# Mutations at a nanobody–metallopeptidase interface

The starting design was a nanobody modelled with its CDR loops against helices and the C-terminal tail of a putative neutral zinc metallopeptidase from Anaerococcus tetradius.

Target sequence: MQLLQRWRSDFTLAYVLAHEVGHHVQNQLGIIKQTSELRKKLSVTDYNRVSVAKELQADYFAGLFAYYLKEKGYLEAGDIEEAMNVASTIGDDRIQEMARRNVYVDSFTHGSSEQIKEAFELGFKYHDINHSMKFFDDL

Starting nanobody: QVQLQESGGGLVQPGGSLRLSCAASGFTLNILFMRWYRQAPGEEREFVAFISRGGKIKNYADSVKGRFTISRDNGKNTLYLQMNSLKPEDTAVYFCVANVVFSGDSWGQGTQVTVSS

Predicted structure:
Amino acid sequence: MQLLQRWRSDFTLAYVLAHEVGHHVQNQLGIIKQTSELRKKLSVTDYNRVSVAKELQADYFAGLFAYYLKEKGYLEAGDIEEAMNVASTIGDDRIQEMARRNVYVDSFTHGSSEQIKEAFELGFKYHDINHSMKFFDDL
Amino acid sequence: QVQLQESGGGLVQPGGSLRLSCAASGFTLNILFMRWYRQAPGEEREFVAFISRGGKIKNYADSVKGRFTISRDNGKNTLYLQMNSLKPEDTAVYFCVANVVFSGDSWGQGTQVTVSS
């Protein structure tokens, strides 16, 4: 029981790190600079929509990273399902944070946790940069 | 990698309208955001309008709000600027700008808009 709780905690940390590596990829792509420049120009609601797309793309890159770890033998199929469950949990925390900041008000209120899990799954499935751009297509 | 070509500029009377177009070619799937800038003689380049990749988020400089409309047709890889109620202070070279993944900004050559009696 405590060993399983340590495993979930360690896997949550690993997911958070993979997500942050996703932001590093976005920085190399120029996306971080381009999106941060919009903070001063857009309404709070519109900027938060851009920010969600950026975060979902980072979750896509976490899935892409998981694909390569599995191909190199560091992960098994059960680990991928657990990563998707962790992604949903982290998504719920993001929804609560957005609600506290009064960001949760508008039309992008749909299952953010489900979108995060889907983004990770798509990153694992496609593992390329081109499909990662879909999250900006909805803007 | 991404080439941008503006068109639709010209001479127009105050109160008139013009529609600028910007055709994008090359690796257009790498285009994240698109914008219009303008530059009057002796002035710095000035932001005019922004559009998101999906076209749902738009932003305008205060000087053009209510008069200019940005739009895009991703099927034709074309950006538009509808300019209504034109004023002499709108006289400038208008530039189409694409934010391109890896490459940074790509700029068109510009098209001259002159608003004069």
């Amino acid at each position: 029981m405590q060993l399983l709780q340590r495993w979930r905690s360690d896997f949550t940390l690993a997911y958070v790190l993979a997500h942050e590596v996703g932001h590093h990829v976005q920085n190399q792509l120029g996306i971080i600079k381009q999106t941060s420049e919009l903070r001063k120009k857009l309404s709070v609601t519109d900027y938060n929509r851009v920010s969600v797309a950026k975060e979902l793309q980072a979750d896509y890159f976490a899935g892409l990273f998981a694909y390569y770890l599995k191909e190199k033998g560091y992960l098994e199929a059960g680990d991928i399902e657990e990563a998707m469950n962790v992604a949903s949990t982290i998504g719920d925390d993001r929804i609560q944070e957005m609600a506290r900041r009064n960001v949760y008000v508008d039309s992008f209120t749909h299952g953010s946790s489900e979108q995060i899990k889907e983004a990770f799954e798509l990153g694992f499935k496609y593992h390329d940069i081109n499909h990662s751009m879909k999250f900006f297509d909805d803007l | 990698q991404v080439q941008l070509q503006e068109s639709g500029g010209g001479l127009v009377q105050p109160g008139g309208s013009l529609r600028l177009s910007c055709a994008a070619s090359g690796f257009t799937l790498n285009i994240l955001f698109m914008r219009w800038y303008r530059q009057a003689p002796g002035e710095e380049r000035e932001f005019v309008a922004f559009i998101s990749r999906g076209g749902k988020i738009k932003n305008y400089a205060d000087s053009v709000k209510g008069r200019f409309t940005i739009s895009r047709d991703n099927g034709k890889n074309t950006l538009y600027l509808q300019m209504n109620s034109l004023k002499p202070e709108d006289t400038a070279v208008y530039f189409c700008v694409a934010n391109v993944v890896f490459s940074g900004d790509s700029w068109g050559q510009g098209t001259q808009v002159t608003v004069s009696s």

With each chain numbered sequentially, the binder's CDR1 rested on target Q34, T35, L38 and F136. CDR2 reached from target L42 to the terminal L139, with binder R53 forming a salt bridge to target D137. CDR3 lay against target L29, Q34 and M133. All structures, and all gains, losses and neutral effects, were computed rather than measured. Each design mutated the running best binder.

## CDR2 and the target's tail

Design 1 introduced S52M, replacing a serine that touched target L139 and hydrogen-bonded to its backbone. In essence, the mutation pushed predicted binding upward, and it was retained. Methionine gave up that bond but kept the packing, while binder I57 gained a backbone bond to the same leucine. A larger nonpolar side chain probably suited this hydrophobic spot.

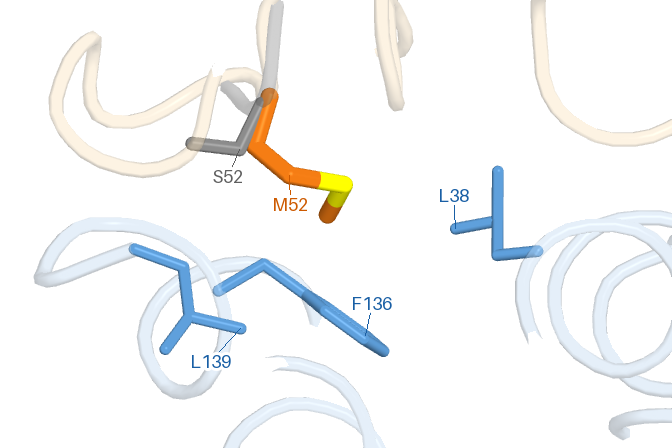
S52M near target L38, F136 and L139, with the old side chain gray, the new one orange and target residues blue. Dashes in these pictures mark polar contacts in a single prediction; some don't hold up in repeat predictions, and the text doesn't count them.

Design 2 made I57A, shortening a residue that rested on target L42, D46 and L139. With this mutation applied, predicted binding persisted about unchanged, and the running best stood. Alanine only grazed those residues, but the pose shifted and CDR1 gained contacts, perhaps in compensation.

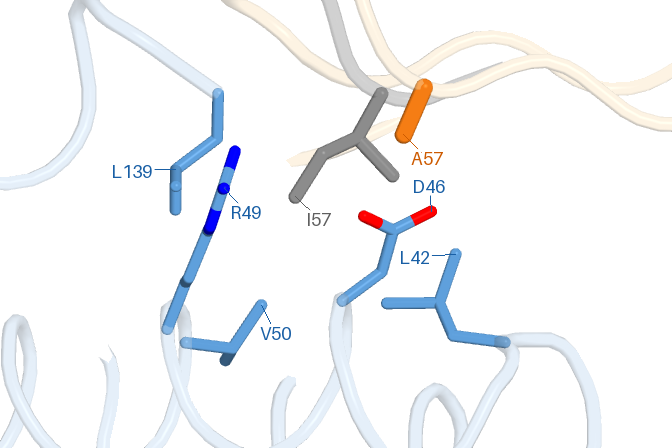
I57A near target L42, D46, R49, V50 and L139.

Design 3 combined N30L, at a residue brushing target N130 and M133, with M52S, at the methionine against target L139. Carrying both, the binder was expected to attach less firmly, and neither was kept. Serine regained its hydrogen bond, but binder I57 and N59 lost theirs. Leucine remained peripheral, making the reversion the likelier cause.

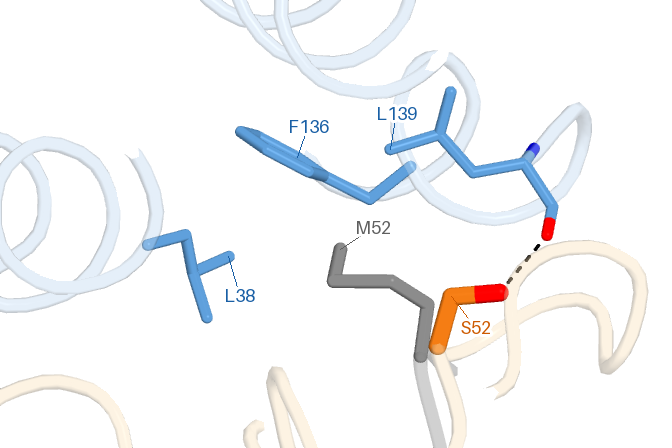
M52S near target L38, F136 and L139.

Design 4 paired N30L with K56I, whose lysine met target L139 through packing and a backbone bond. With this pair, predicted affinity rose, giving a new running best. Isoleucine preserved both interactions and also touched target D138, while L30 still made only glancing contact. Closer packing along the tail may have helped, although neither mutation was tested alone.

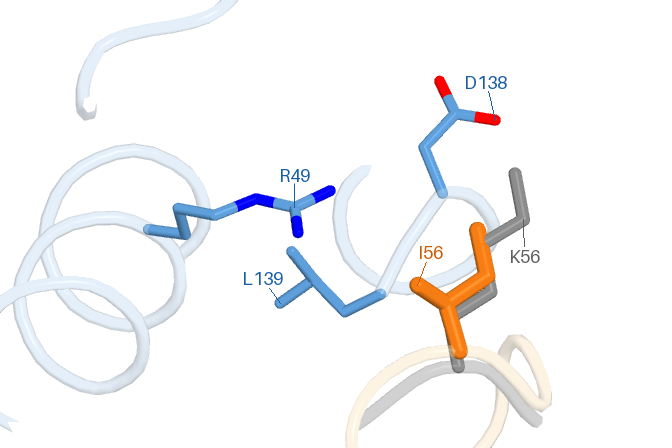
K56I near target R49, D138 and L139.

## CDR1 and the margins of the site

Design 5 made L32M, at a leucine seated on target M133 and F136. In this binder, the mutation was predicted to be detrimental and was discarded. Methionine kept both contacts and reached target I31, while binder I56 left target D138. The contacts offered no clear explanation, though branched leucine may have fitted better.

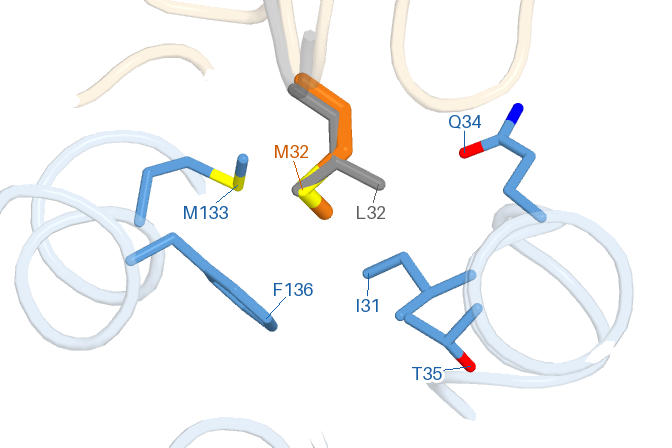
L32M near target I31, Q34, T35, M133 and F136.

Design 6 combined I57R, at the isoleucine against target L42, D46 and L139, with F102S, whose phenylalanine packed and backbone-bonded against target L29. The mutant was classified as roughly neutral for predicted affinity and was not adopted. The pose shifted, and serine made no lasting contact. Arginine formed a salt bridge with target D46 but approached the like charge of target R49, possibly offsetting the attraction.

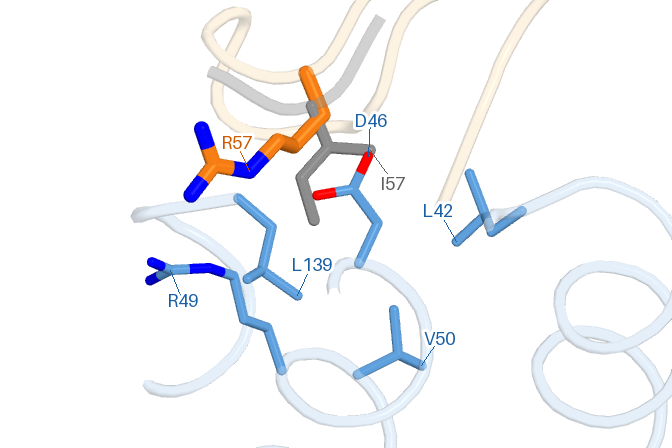
I57R near target L42, D46, R49, V50 and L139.

Design 7 tried I56K, at the residue touching target D138 and L139, with F102I, beside target L29. Overall, the pair moved predicted binding little, leaving the running best in place. Both residues kept their backbone bonds, although lysine lost the D138 contact. Neither original side chain appeared essential, which cautioned against crediting K56I alone in design 4.

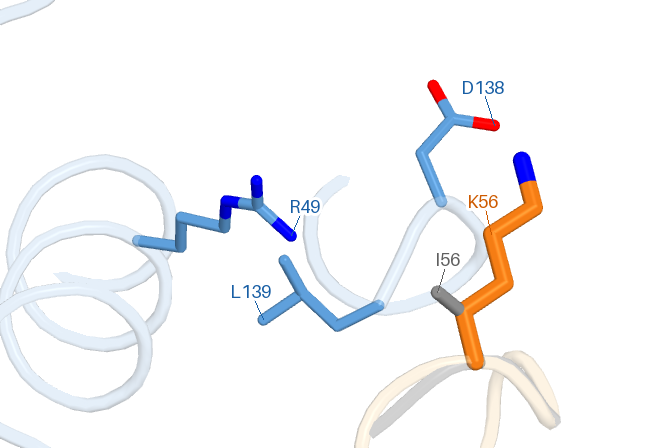
I56K near target R49, D138 and L139.

Design 8 made L29S, where the binder's leucine skimmed target N130 and M133. When it was applied, modelled binding stayed about level, and the mutation was not kept. Serine hydrogen-bonded to N130, but such an edge bond may have merely replaced one with water.

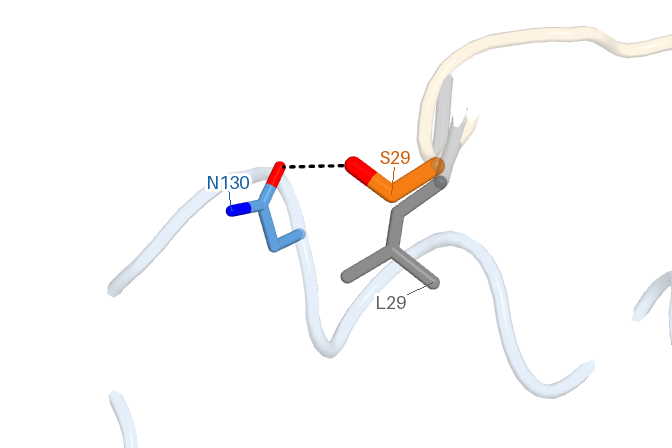
Binder L29S near target N130.

Design 9 introduced I57K, again at the isoleucine on target L42, D46 and L139. Carrying it, the binder was expected to attach about as firmly, so isoleucine stayed. Lysine formed a salt bridge with D46 but lost the leucine contacts, and CDR3 lost hydrogen bonds to target Q34. The exchange apparently brought no net advantage.

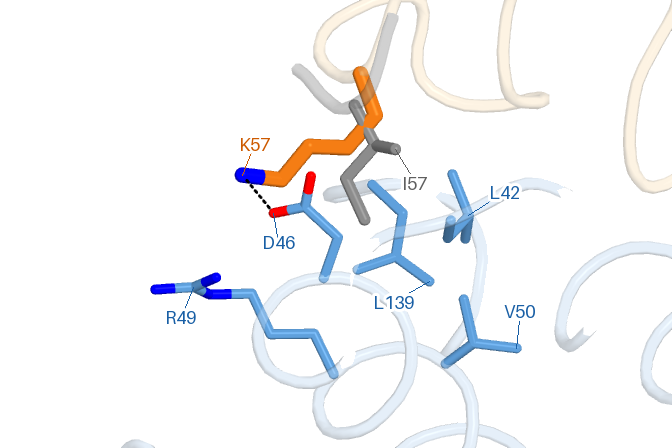
I57K near target L42, D46, R49, V50 and L139.

## The CDR2 turn and neighbouring loops

Design 10 made G54L, at a glycine lightly touching target F136, D137 and L139. With leucine there, predicted affinity fell sharply, and the design was dropped. No reliable binding arrangement emerged. The turn may have needed glycine's small size or backbone freedom.

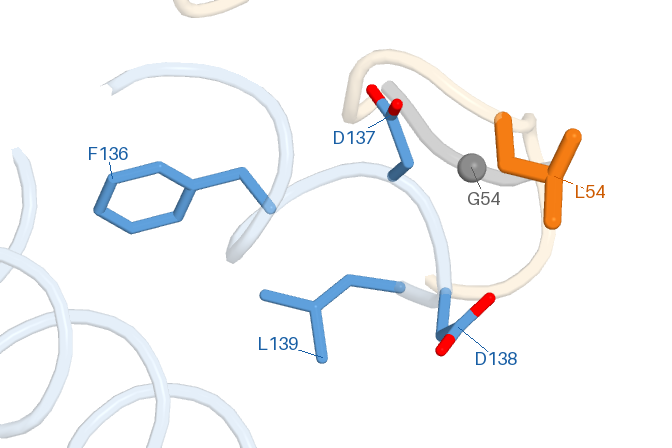
G54L near target F136, D137, D138 and L139.

Design 11 joined L29S, at the edge by target N130 and M133, with M52S, against target L139. Together they were predicted to be strongly detrimental and were rejected. Both serines made hydrogen bonds, but binder F50 lost target L42 and binder I56 lost target D138. Since L29S alone had been neutral, the result pointed again to the value of M52.

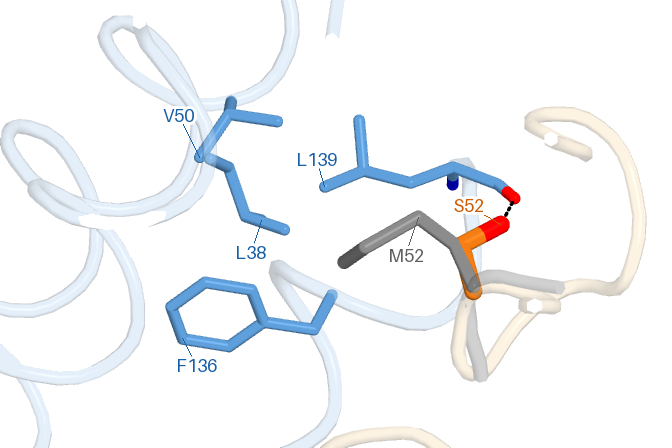
M52S near target L38, V50, F136 and L139.

Design 12 carried F33P, R53M and V101S. The phenylalanine had touched target L38, the arginine target M133, F136 and D137, and the valine target L29, I31 and M133. The mutant was classified as greatly reducing predicted affinity and was set aside. It could not be placed confidently on the target. Removing a salt bridge and nonpolar packing across all three loops was plausibly too much, but individual effects could not be separated.

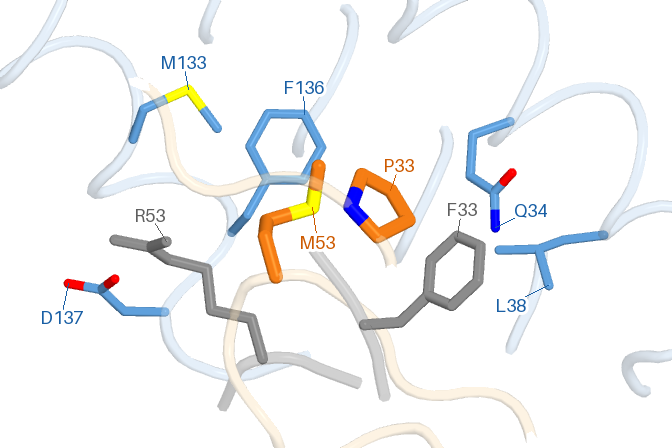
R53M and F33P near target Q34, L38, M133, F136 and D137.

Design 13 combined L29F and L30I, both at residues grazing target N130 and M133, with L32G, at the leucine on target M133 and F136. In short, they drove predicted binding far downward, and none was kept. F29 and I30 made no persistent contact, while G32 only brushed target Q34 and M133. The loss of leucine's packing was a likely contributor.

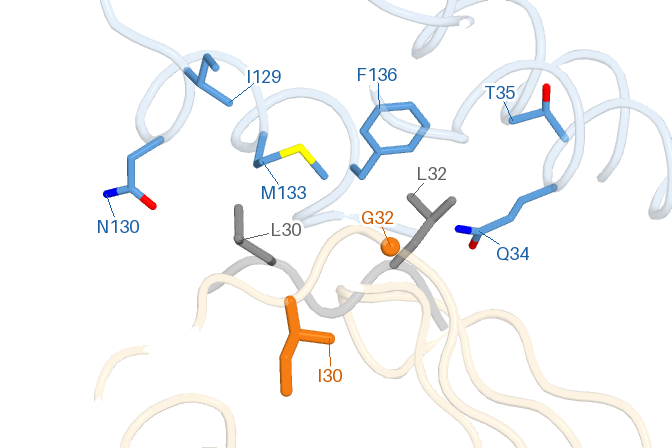
L32G and L30I near target Q34, T35, I129, N130, M133 and F136.

## The Q34 helix and the adjacent tail

Design 14 introduced F33Y, F102G and D105E. Binder F33 had rested on target L38, F102 had lain against target L29, and D105 had no stable contact. When these were applied, predicted binding strengthened, and all three entered the running best. Tyrosine packed against target Q34 and L38 and hydrogen-bonded to target E37 and the Q34 backbone. Glycine preserved the backbone bond to target L29, while E105 stayed unengaged. Tyrosine's ring and hydroxyl seemed well matched to this partly polar helix face, although its effect was not isolated.

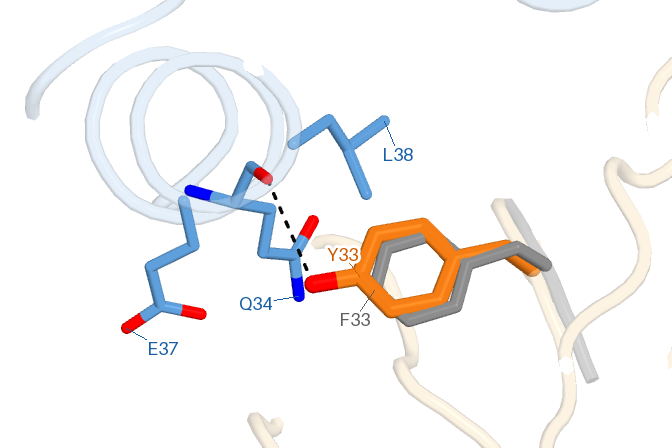
F33Y near target Q34, E37 and L38.

Design 15 made G54R, at the glycine skirting target F136, D137 and L139. Carrying arginine, the binder was expected to attach less firmly, so glycine remained. R54 packed on target D138 and L139 and backbone-bonded to L139, but binder I57 lost its own bond there. The added bulk may have displaced neighbouring interactions.

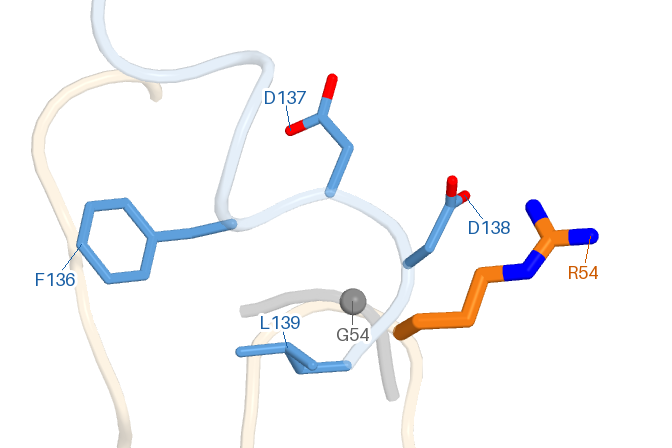
G54R near target F136, D137, D138 and L139.

Design 16 combined L32T, V101F and G104T. The leucine had packed on target Q34, M133 and F136, the valine on target L29, I31 and M133, and the glycine had grazed target Q34. With these mutations, predicted affinity fell steeply, and they were discarded. T32 hydrogen-bonded to Q34, but both T32 and F101 lost M133, and T104 made no lasting contact. The new polar bonds apparently could not replace the hydrophobic fit.

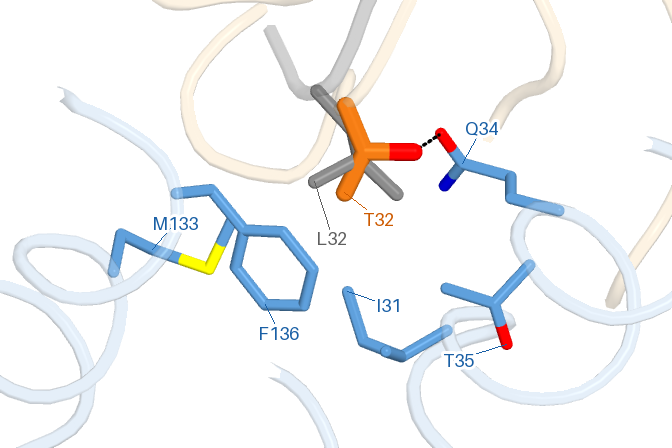
L32T near target I31, Q34, T35, M133 and F136.

Design 17 paired L30Q, at a leucine now touching target N130, with G54D, beside target F136, D137 and L139. The pair was predicted to be strongly detrimental and was not retained. Glutamine hydrogen-bonded to N130, while aspartate pressed against D137 and L139, and binder I57 again lost its backbone bond. Charge repulsion may have added to the cost of replacing glycine, though L30Q could also have contributed.

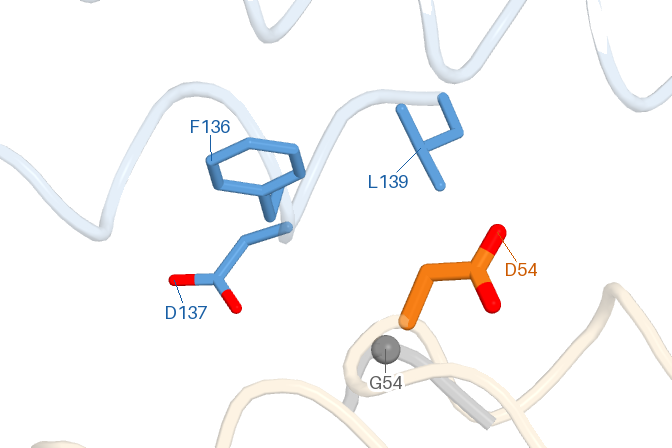
G54D near target F136, D137 and L139.

## The interface as a whole

Design 14 was the overall best, carrying N30L, F33Y, S52M, K56I, F102G and D105E. Its predicted binding far exceeded that of the start, and its interface was modelled with confidence.

Final nanobody: QVQLQESGGGLVQPGGSLRLSCAASGFTLLILYMRWYRQAPGEEREFVAFIMRGGIIKNYADSVKGRFTISRDNGKNTLYLQMNSLKPEDTAVYFCVANVVGSGESWGQGTQVTVSS

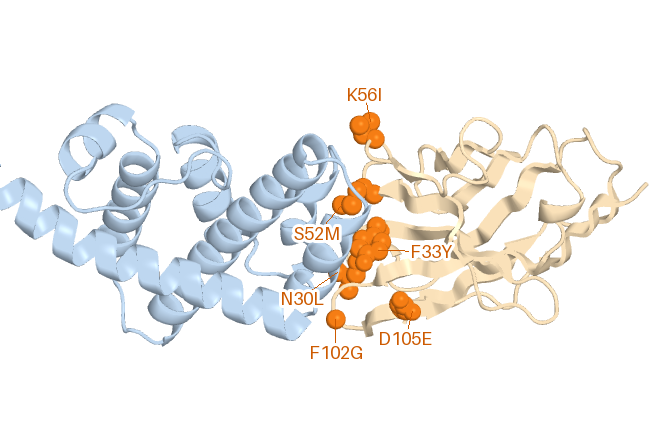
The final complex, with the target pale blue, the binder pale orange and side chains that differ from the start as orange spheres.

The predictions favored nonpolar packing supported by backbone hydrogen bonds. At the target's tail, they favored methionine over serine at binder position 52 and glycine at 54, with the backbones of 56 and 57 bonded to target L139. Around target M133, the best design kept binder L32 and V101, together with R53 and its salt bridge to target D137, although the last two were only mutated alongside other residues. Against target L38 it placed binder F50 and Y33, the latter also bonding to target Q34 and E37.

Binder positions 29, 57 and 102 appeared tolerant, and salt bridges to target D46 brought no predicted gain. The changes to avoid, on these predictions, were adding a side chain at 54, replacing L32, and trading hydrophobic packing for small polar residues merely to gain a hydrogen bond.